Substitutions in a minibinder designed against a gammaproteobacterial halogenase

Target, a halogenase from Gammaproteobacteria: MKHYSYNCKKMFSEDGWAITGDAGVFLDPFYSPGSDFIAMNNCFITELIVKQYAGEDIALQTAQYEKIFRTLFIAFGPVYEDQYAIMGNAKVMSIKVIWDFTLYWSGIALLFFRHKLTDLEFMQSAAIQLQQIYQINIQVQSFFRQWAEVDLSTDEMSDVFINYSHIGFVQQLNKNLHKELTDPELEQQLVQNIAFIKELANEIALEAVQLFPELKQHTPEIQDNRSNHLQDIFTQMGSRF

Starting binder, 72 residues: RRRRRRRVRVVIRIRTNPDGDIVVVIYLYMRNGTRIAVVFTFSPDSDDGDEEVAFFASFFALFFLLLEEEER

Predicted structure:
Amino acid sequence: MKHYSYNCKKMFSEDGWAITGDAGVFLDPFYSPGSDFIAMNNCFITELIVKQYAGEDIALQTAQYEKIFRTLFIAFGPVYEDQYAIMGNAKVMSIKVIWDFTLYWSGIALLFFRHKLTDLEFMQSAAIQLQQIYQINIQVQSFFRQWAEVDLSTDEMSDVFINYSHIGFVQQLNKNLHKELTDPELEQQLVQNIAFIKELANEIALEAVQLFPELKQHTPEIQDNRSNHLQDIFTQMGSRF
Amino acid sequence: RRRRRRRVRVVIRIRTNPDGDIVVVIYLYMRNGTRIAVVFTFSPDSDDGDEEVAFFASFFALFFLLLEEEER
């Protein structure tokens, strides 16, 4: 199979079509026997699946790839489990989207593009950092659920538009995916990313508690330092409510 | 063309602007009729840019589909 066999640039630029969340019209053809692989628009995941079906002798490599996918689903399980209350709340869902993508770029995507998810020695050395990210996410997802239950006045505006492409931290996290880093530098980047997501979690919690003080008992660890990473978004959403 | 009942629904659109920027727009359609549009723009100057956008879109399409399956 060609390296970009679907020619992802060609697919995006020629058709202008979108992936739908509709019951898998674009997702069902990508389920393979014995695996929970991700959909067709992930060209490198498709390449891995094709190598497996082409009969290449990659038994050890196949086991490593299965561990990667299992790690991804375990790490992101809290993102989709028990989220019904959030799915009805556009205000909270808007913040959750940026949080979910921030976790993606801060950890899994960074390790994937630096080719470290199959590096067992590195993953063992980073296990504490990865566990910290996981525990922070559990607390923040629980906070989103509590916020969505108390914040019932979100229907006054029909649409919410948020352009994340010019938010400085989003751009920096994305740029970090492409940096050439030694293993010690990559571990330092993980430590910095953990500090950042703690700041982001604190900013989210403080903003919500200011509007709904009863949420204080559900907050992640709160720091007195207030950041403004999401200030423009909160101001826009606050003026709508 | 309408495919399913419009509850919580996710539509991911990926477009290349004339400048070569790759724009990903995620539309979330909430139960109360509110639409959330979140826009991400990816740089065209990276050789890994197309691979990054594809992994991004596919990775989150699965999670957003799973969110719909958790609906009661």

The site combines an exposed strand with a broad hydrophobic surface. The binder's third strand pairs with the target backbone from Val160 to Ser165 and lays its side chains against target Ala90, Met93, Phe101, Trp105 and Tyr164. The binder's helix presents phenylalanines and leucines to target aromatics including Tyr80, Tyr104 and Phe112, while its first strand hydrogen-bonds to the backbone of target Ile19 and Gly21. All structures and binding effects described here are computed predictions, not experimental findings. Each candidate is made from, and compared with, the best design so far, called the incumbent.

Arg31→Gln/Glu51→Asp is predicted to diminish binding greatly. In the incumbent, Arg31 lies in the loop before the third strand and rests against target Tyr84, while Glu51 in the helix only grazes target Phe113. Both side chains become shorter and the loop loses a positive charge, but the candidate cannot be placed reliably on the target, and neither substitution can be singled out.

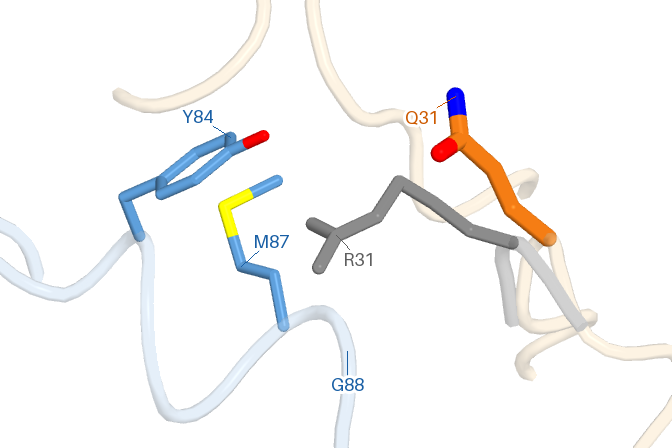
Arg31→Gln laid onto the incumbent's pose near target Tyr84, Met87 and Gly88, with the old side chain gray, the new one orange and target residues blue. Here and below, any dashes link polar atoms that lie close in one sampled model; the discussion ignores those that don't recur across predictions.

Ile14→Glu/Glu51→Arg is predicted to be neutral, and the incumbent stays. On the first strand, glutamate gives up the hydrophobic contact that Ile14 makes with target Phe12, whereas the long arginine at 51 reaches target Phe112 and Phe113. The binder also shifts, gaining contacts around target Asn174 and His178 while its second strand loses those with target Met93 and Phe101. The gains and losses may roughly cancel.

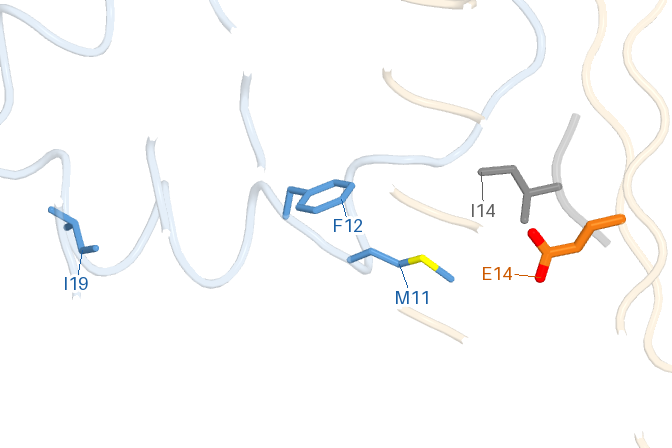
Ile14→Glu beside target Met11, Phe12 and Ile19.

With Asn32→Gly, computed binding goes down. This loop asparagine only brushes target Thr154 and Asp155, and the candidate has no dependable bound model, so contacts explain little. Glycine may make the loop leading into the third strand too flexible.

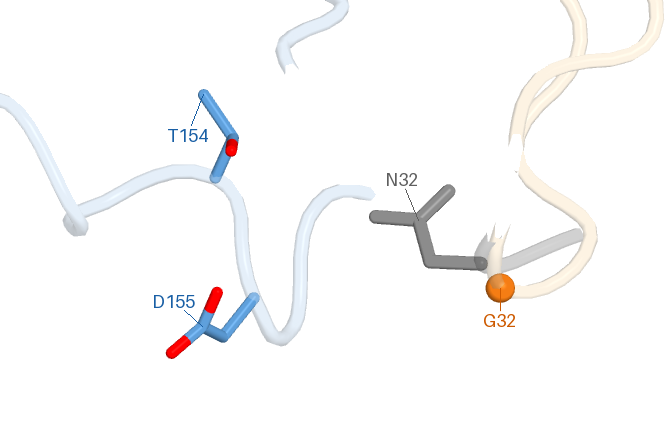
Asn32→Gly near target Thr154 and Asp155.

For Ile22→Val/Asn32→Thr, predicted affinity is lower. Binder Ile22, on the second strand, has no lasting contact with the target, and the candidate's placement is uncertain. Together with the glycine result, this suggests that asparagine suits the loop's shape, although the smaller side chain at 22 could also affect the binder's fold.

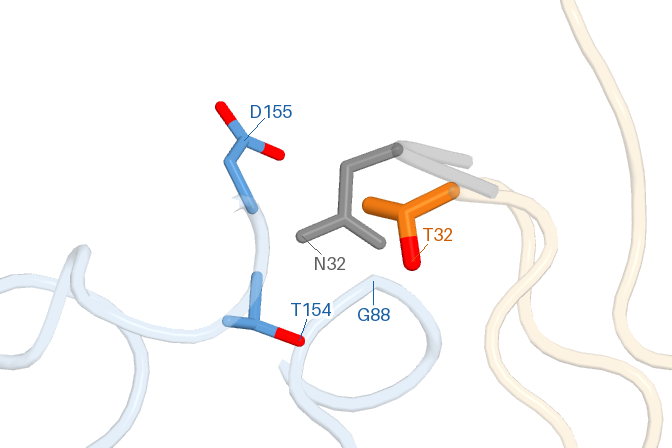
Asn32→Thr with target Gly88, Thr154 and Asp155.

Glu51→Asn/Phe59→Gly is predicted to be deleterious. Phe59 in the binder's helix normally lies against target Phe76 and Tyr104. Glycine removes the ring and tends to destabilize helices, which seems a likelier cause than altering the marginal contact at 51. The substitutions are not separated, however, and no reliable complex emerges.

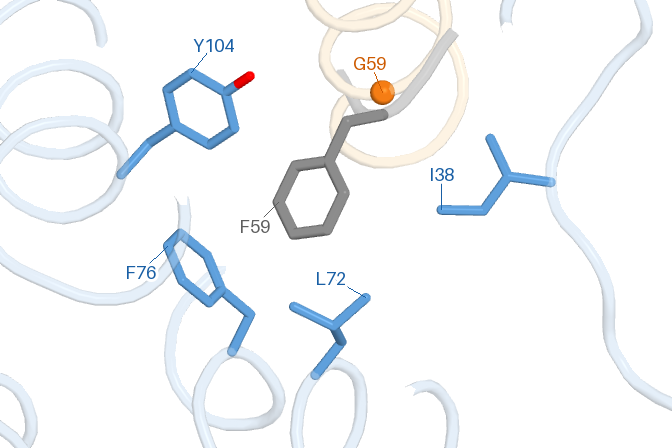
Phe59→Gly laid onto the incumbent's pose, among target Ile38, Leu72, Phe76 and Tyr104.

Arg31→Pro/Phe55→His is predicted to diminish binding. In the incumbent's helix, Phe55 sits among target Tyr104, Phe112 and Phe113, aromatic surroundings that probably suit a smaller, more polar histidine less well. Proline also replaces the loop arginine that touches target Tyr84. Without a trustworthy pose, the share of each is unknown.

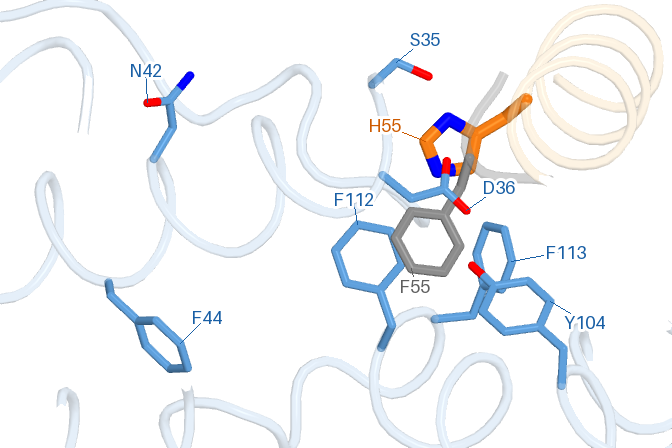
Phe55→His with surrounding target residues, including Tyr104, Phe112 and Phe113.

Ile36→Leu lowers predicted affinity. From the third strand, Ile36 fits between target Ala90, Met93, Ser94 and Val160. Leucine is similar in size and hydrophobicity but branches farther from the backbone and favors strands less. Its contacts cannot be assigned, but the result suggests that shape matters here.

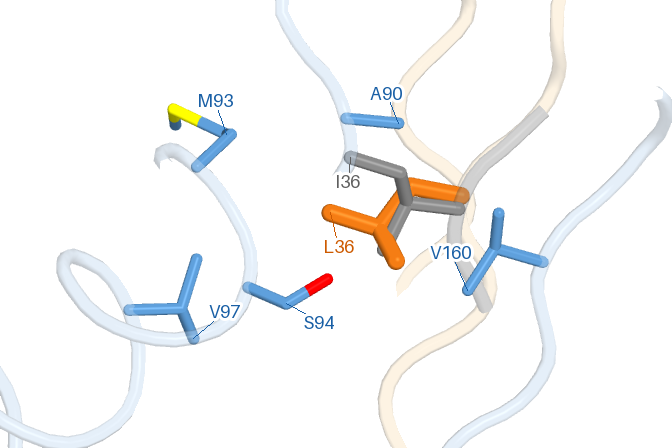
Ile36→Leu among target Ala90, Met93, Ser94, Val97 and Val160.

With Arg35→Glu/Glu52→Asp, computed binding goes down sharply. Arg35 on the binder's third strand forms a salt bridge with target Asp159, and Glu52 in the helix touches target Phe113 and hydrogen-bonds to target Asn174 and His178. Glutamate at 35 could repel Asp159, while the shorter aspartate at 52 may fall short of its partners. Both explanations are inferred from the incumbent, since the candidate's binding mode is unresolved.

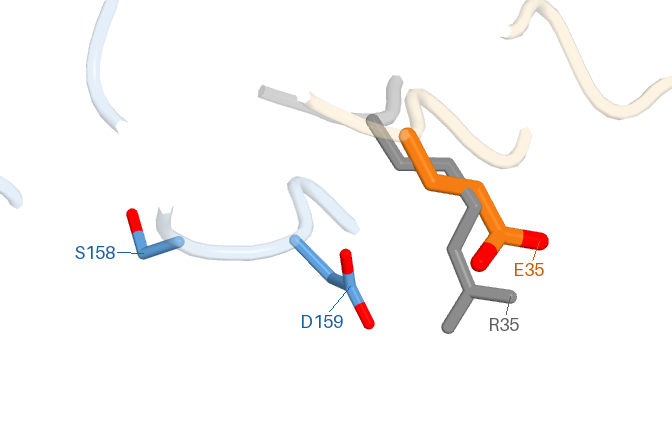
Arg35→Glu beside target Ser158 and Asp159.

The pair Arg31→Pro/Glu52→Thr is predicted to be deleterious. Threonine lacks the charge and reach that glutamate brings to target Asn174 and His178, and it is less suited to a helix. The proline in the binder's loop may contribute too, and the modelled complex is too uncertain to distinguish them.

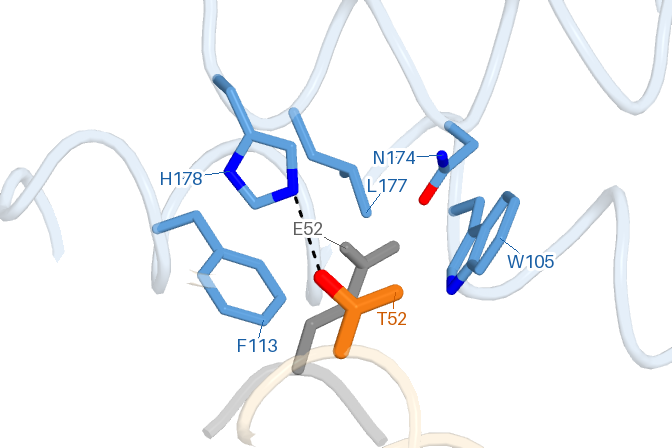
Glu52→Thr near target Trp105, Phe113, Asn174, Leu177 and His178.

Arg15→Thr/Thr16→Leu, both on the first strand, gives a lower predicted affinity. Binder Arg15 makes only glancing contact with target Gly16, and Thr16 has no consistent partner on the target. The candidate lacks a well-defined pose, and the contacts do not account for the loss.

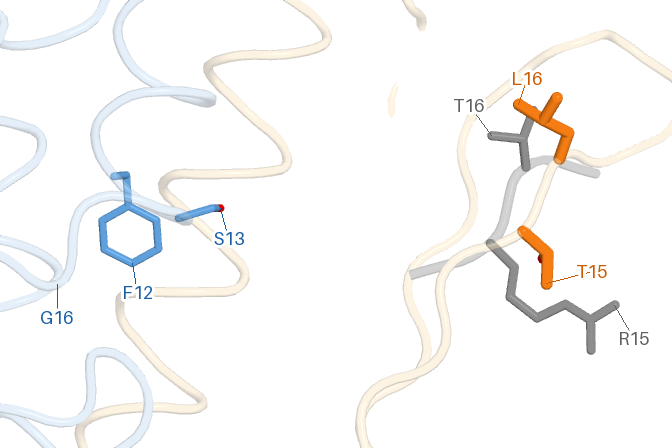
Arg15→Thr/Thr16→Leu near target Phe12, Ser13 and Gly16.

Ile36→Val is predicted to diminish binding. Valine keeps isoleucine's branching but is one carbon smaller, so it may underfill the space between target Ala90, Met93, Ser94 and Val160. No reliable structure confirms this, but the leucine and valine results together point to a need for both the size and the shape of isoleucine.

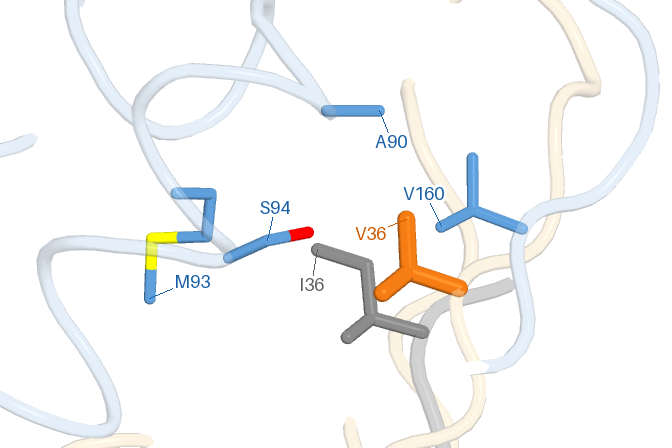
Ile36→Val among target Ala90, Met93, Ser94 and Val160.

For Glu52→Arg/Glu71→Arg, computed binding goes down. These substitutions reverse a charge near each end of the binder's helix. Arginine cannot accept hydrogen bonds through its side chain as glutamate can, which may matter beside target Asn174 and His178, and at 71 it adds bulk next to target Tyr84 and Met87. Either could be responsible, as the new arrangement is undetermined.

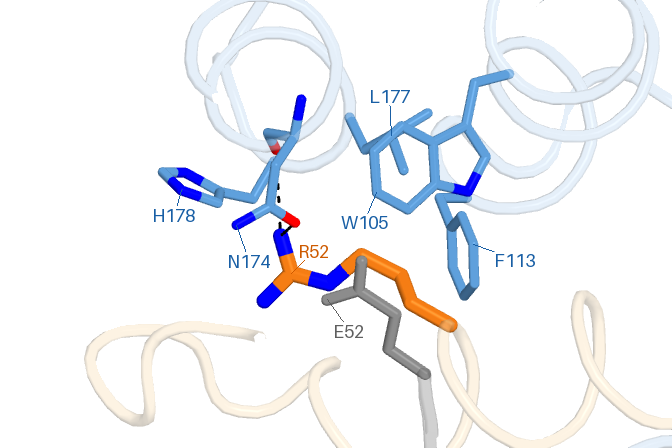
Glu52→Arg near target Trp105, Phe113, Asn174, Leu177 and His178.

Glu70→Ser is predicted to boost binding, and this candidate becomes the incumbent. Near the end of the helix, glutamate only skims target Tyr80 and Asp82, whereas serine hydrogen-bonds to the backbone of Tyr80. A short hydroxyl side chain can donate a bond that a carboxylate cannot, and removing a negative charge near Asp82 may also help. The binder shifts, with its Val38 moving from target Val97 to Phe101 and its Ala54 leaving target Phe12.

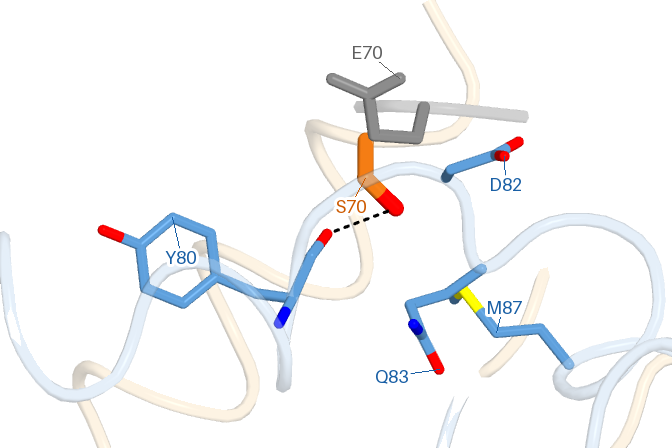
Glu70→Ser with target Tyr80, Asp82, Gln83 and Met87.

With Arg31→Pro/Asp50→Glu, predicted affinity is higher, and both substitutions are carried forward with Ser70. In the Ser70 design, Asp50 in the helix no longer holds a stable target contact; the longer glutamate reaches target Lys9 and forms a salt bridge. Pro31 rests against target Gly88, replacing arginine's packing and hydrogen bond with target Tyr84. As the pose adjusts, binder Arg35 loses its salt bridge to target Asp159, so that pairing appears dispensable. Proline at 31 also occurs in two deleterious candidates, which casts more suspicion on their changes at 55 and 52, but its own effect is never isolated.

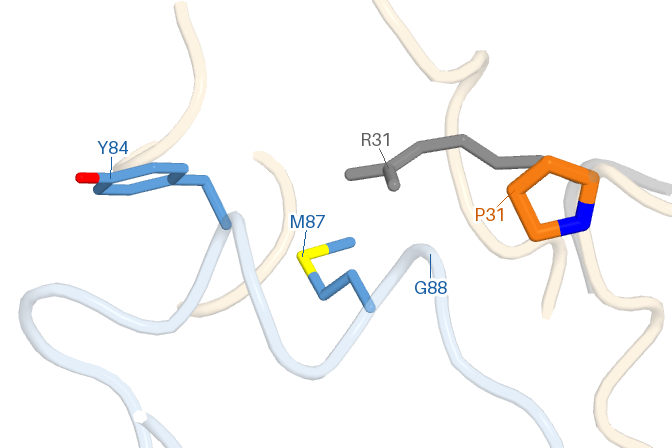
Arg31→Pro near target Tyr84, Met87 and Gly88.

Arg5→Trp/Ile36→Val is predicted to be strongly deleterious. Arg5, in the binder's N-terminal loop, lightly touches target Tyr84, and tryptophan finds no lasting partner. Val36 keeps contact with target Val160 but loses Met93 and Ser94. In the shifted pose, binder Val38 and Leu62 separate from target Phe101 and Phe37, respectively, although the salt bridge from binder Arg35 returns. The lost packing supports the idea that valine is too small, though tryptophan may add to the penalty.

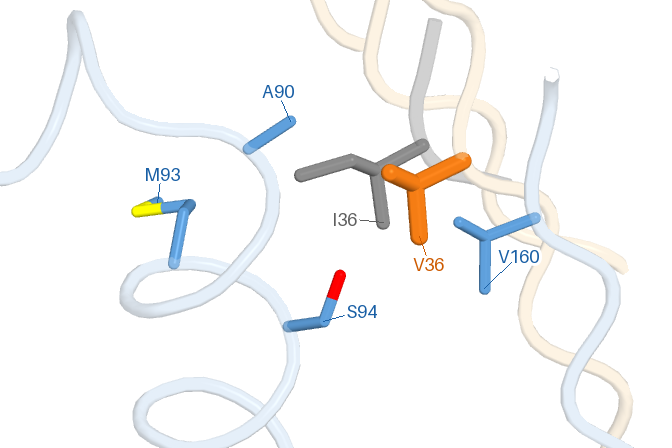
Ile36→Val beside target Ala90, Met93, Ser94 and Val160.

Thr34→Ser makes computed binding go down steeply. At the start of the third strand, threonine touches target Ala90 and hydrogen-bonds to the backbone of target Met157. Serine engages target Ser158 instead, as does the backbone of binder Arg35, and binder Leu28 loses contact with target Met93. Since serine keeps the hydroxyl, threonine's methyl group probably helps to seat this end of the strand, and the new hydrogen bonds do not compensate.

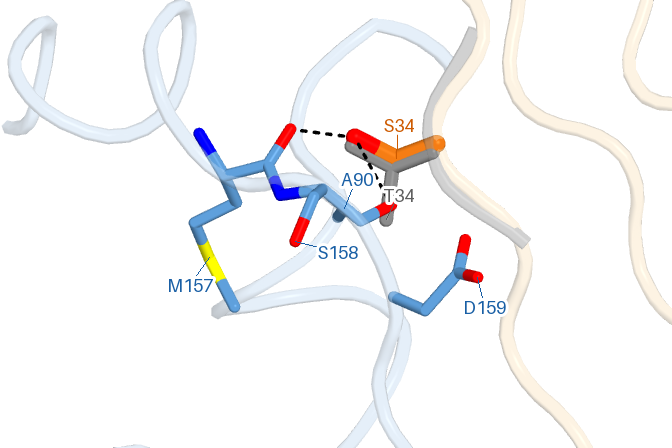
Thr34→Ser with target Ala90, Met157, Ser158 and Asp159.

Asp48→Tyr/Glu71→Gln is predicted to be beneficial, and both substitutions are kept. Asp48, in the loop before the helix, has no persistent target contact, whereas tyrosine lies against target Phe113 and His178 and hydrogen-bonds to target Asn174. Nearby, the backbone of binder Ser46 gains a hydrogen bond to His178, while binder Glu52 gives up its bonds to Asn174 and His178. Binder Phe55 leaves target Phe113, and binder Phe64 meets target Phe101. Position 71 touches target Met87 both before and after. Tyrosine's ring and hydroxyl seem well matched to this partly aromatic, partly polar patch, but no candidate separates its effect from that of Gln71.

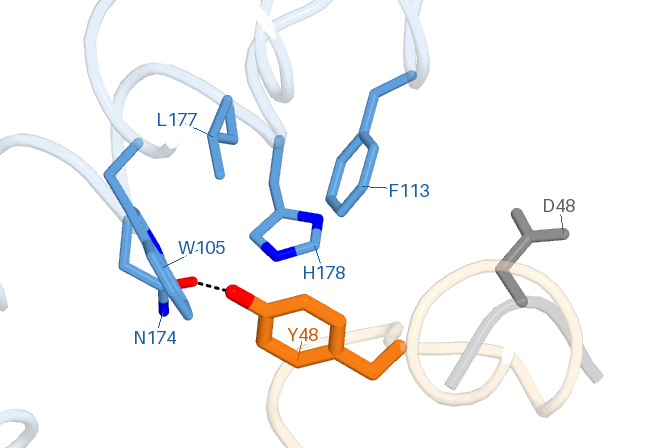
Asp48→Tyr, with the old binder laid onto the new pose, near target Trp105, Phe113, Asn174, Leu177 and His178.

The best design overall carries Arg31→Pro/Asp48→Tyr/Asp50→Glu/Glu70→Ser/Glu71→Gln. Its predicted binding is far better than that of the starting design, and its interface is modelled with confidence.

Final binder: RRRRRRRVRVVIRIRTNPDGDIVVVIYLYMPNGTRIAVVFTFSPDSDYGEEEVAFFASFFALFFLLLEESQR

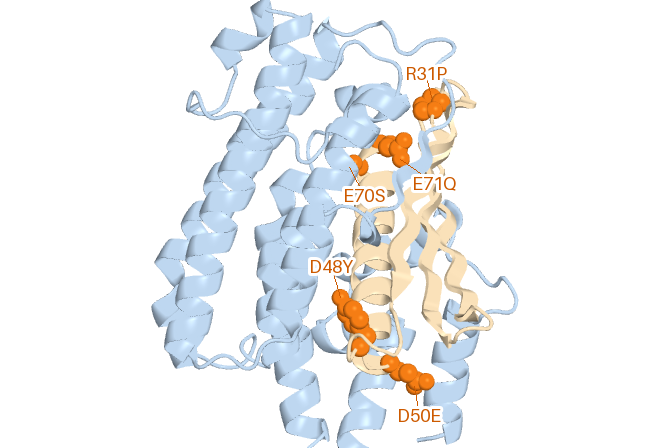
The final complex, with the target pale blue, the binder pale orange and side chains that differ from the start as orange spheres.

Against this target, the predictions favor a binder strand paired with the backbone of target Val160 to Ser165 and closely fitted to the surface around target Ala90, Met93 and Ser94. The clearest preferences there are threonine at binder position 34 and isoleucine at 36, where even conservative replacements lower predicted affinity. Asparagine is favored at 32 in the preceding loop. Along the helix, the models place binder Phe55, Phe56, Phe59, Phe60 and Phe63 against the target's aromatic surface, although only 55 and 59 are varied, and neither alone.

At the edges of the interface, the predictions favor side chains whose length and chemistry match a specific partner: serine at binder position 70 for the backbone of target Tyr80, glutamate at 50 for target Lys9, and tyrosine at 48 for target Phe113, Asn174 and His178. The last two are supported only in combination with Pro31 and Gln71, respectively. The predictions disfavor trimming or reshaping binder residues 34 and 36 and placing glycine at 32. On the weaker evidence of paired substitutions, they also disfavor replacing the phenylalanines at 55 and 59, setting an acidic residue opposite target Asp159, and shortening binder Glu52 or reversing its charge.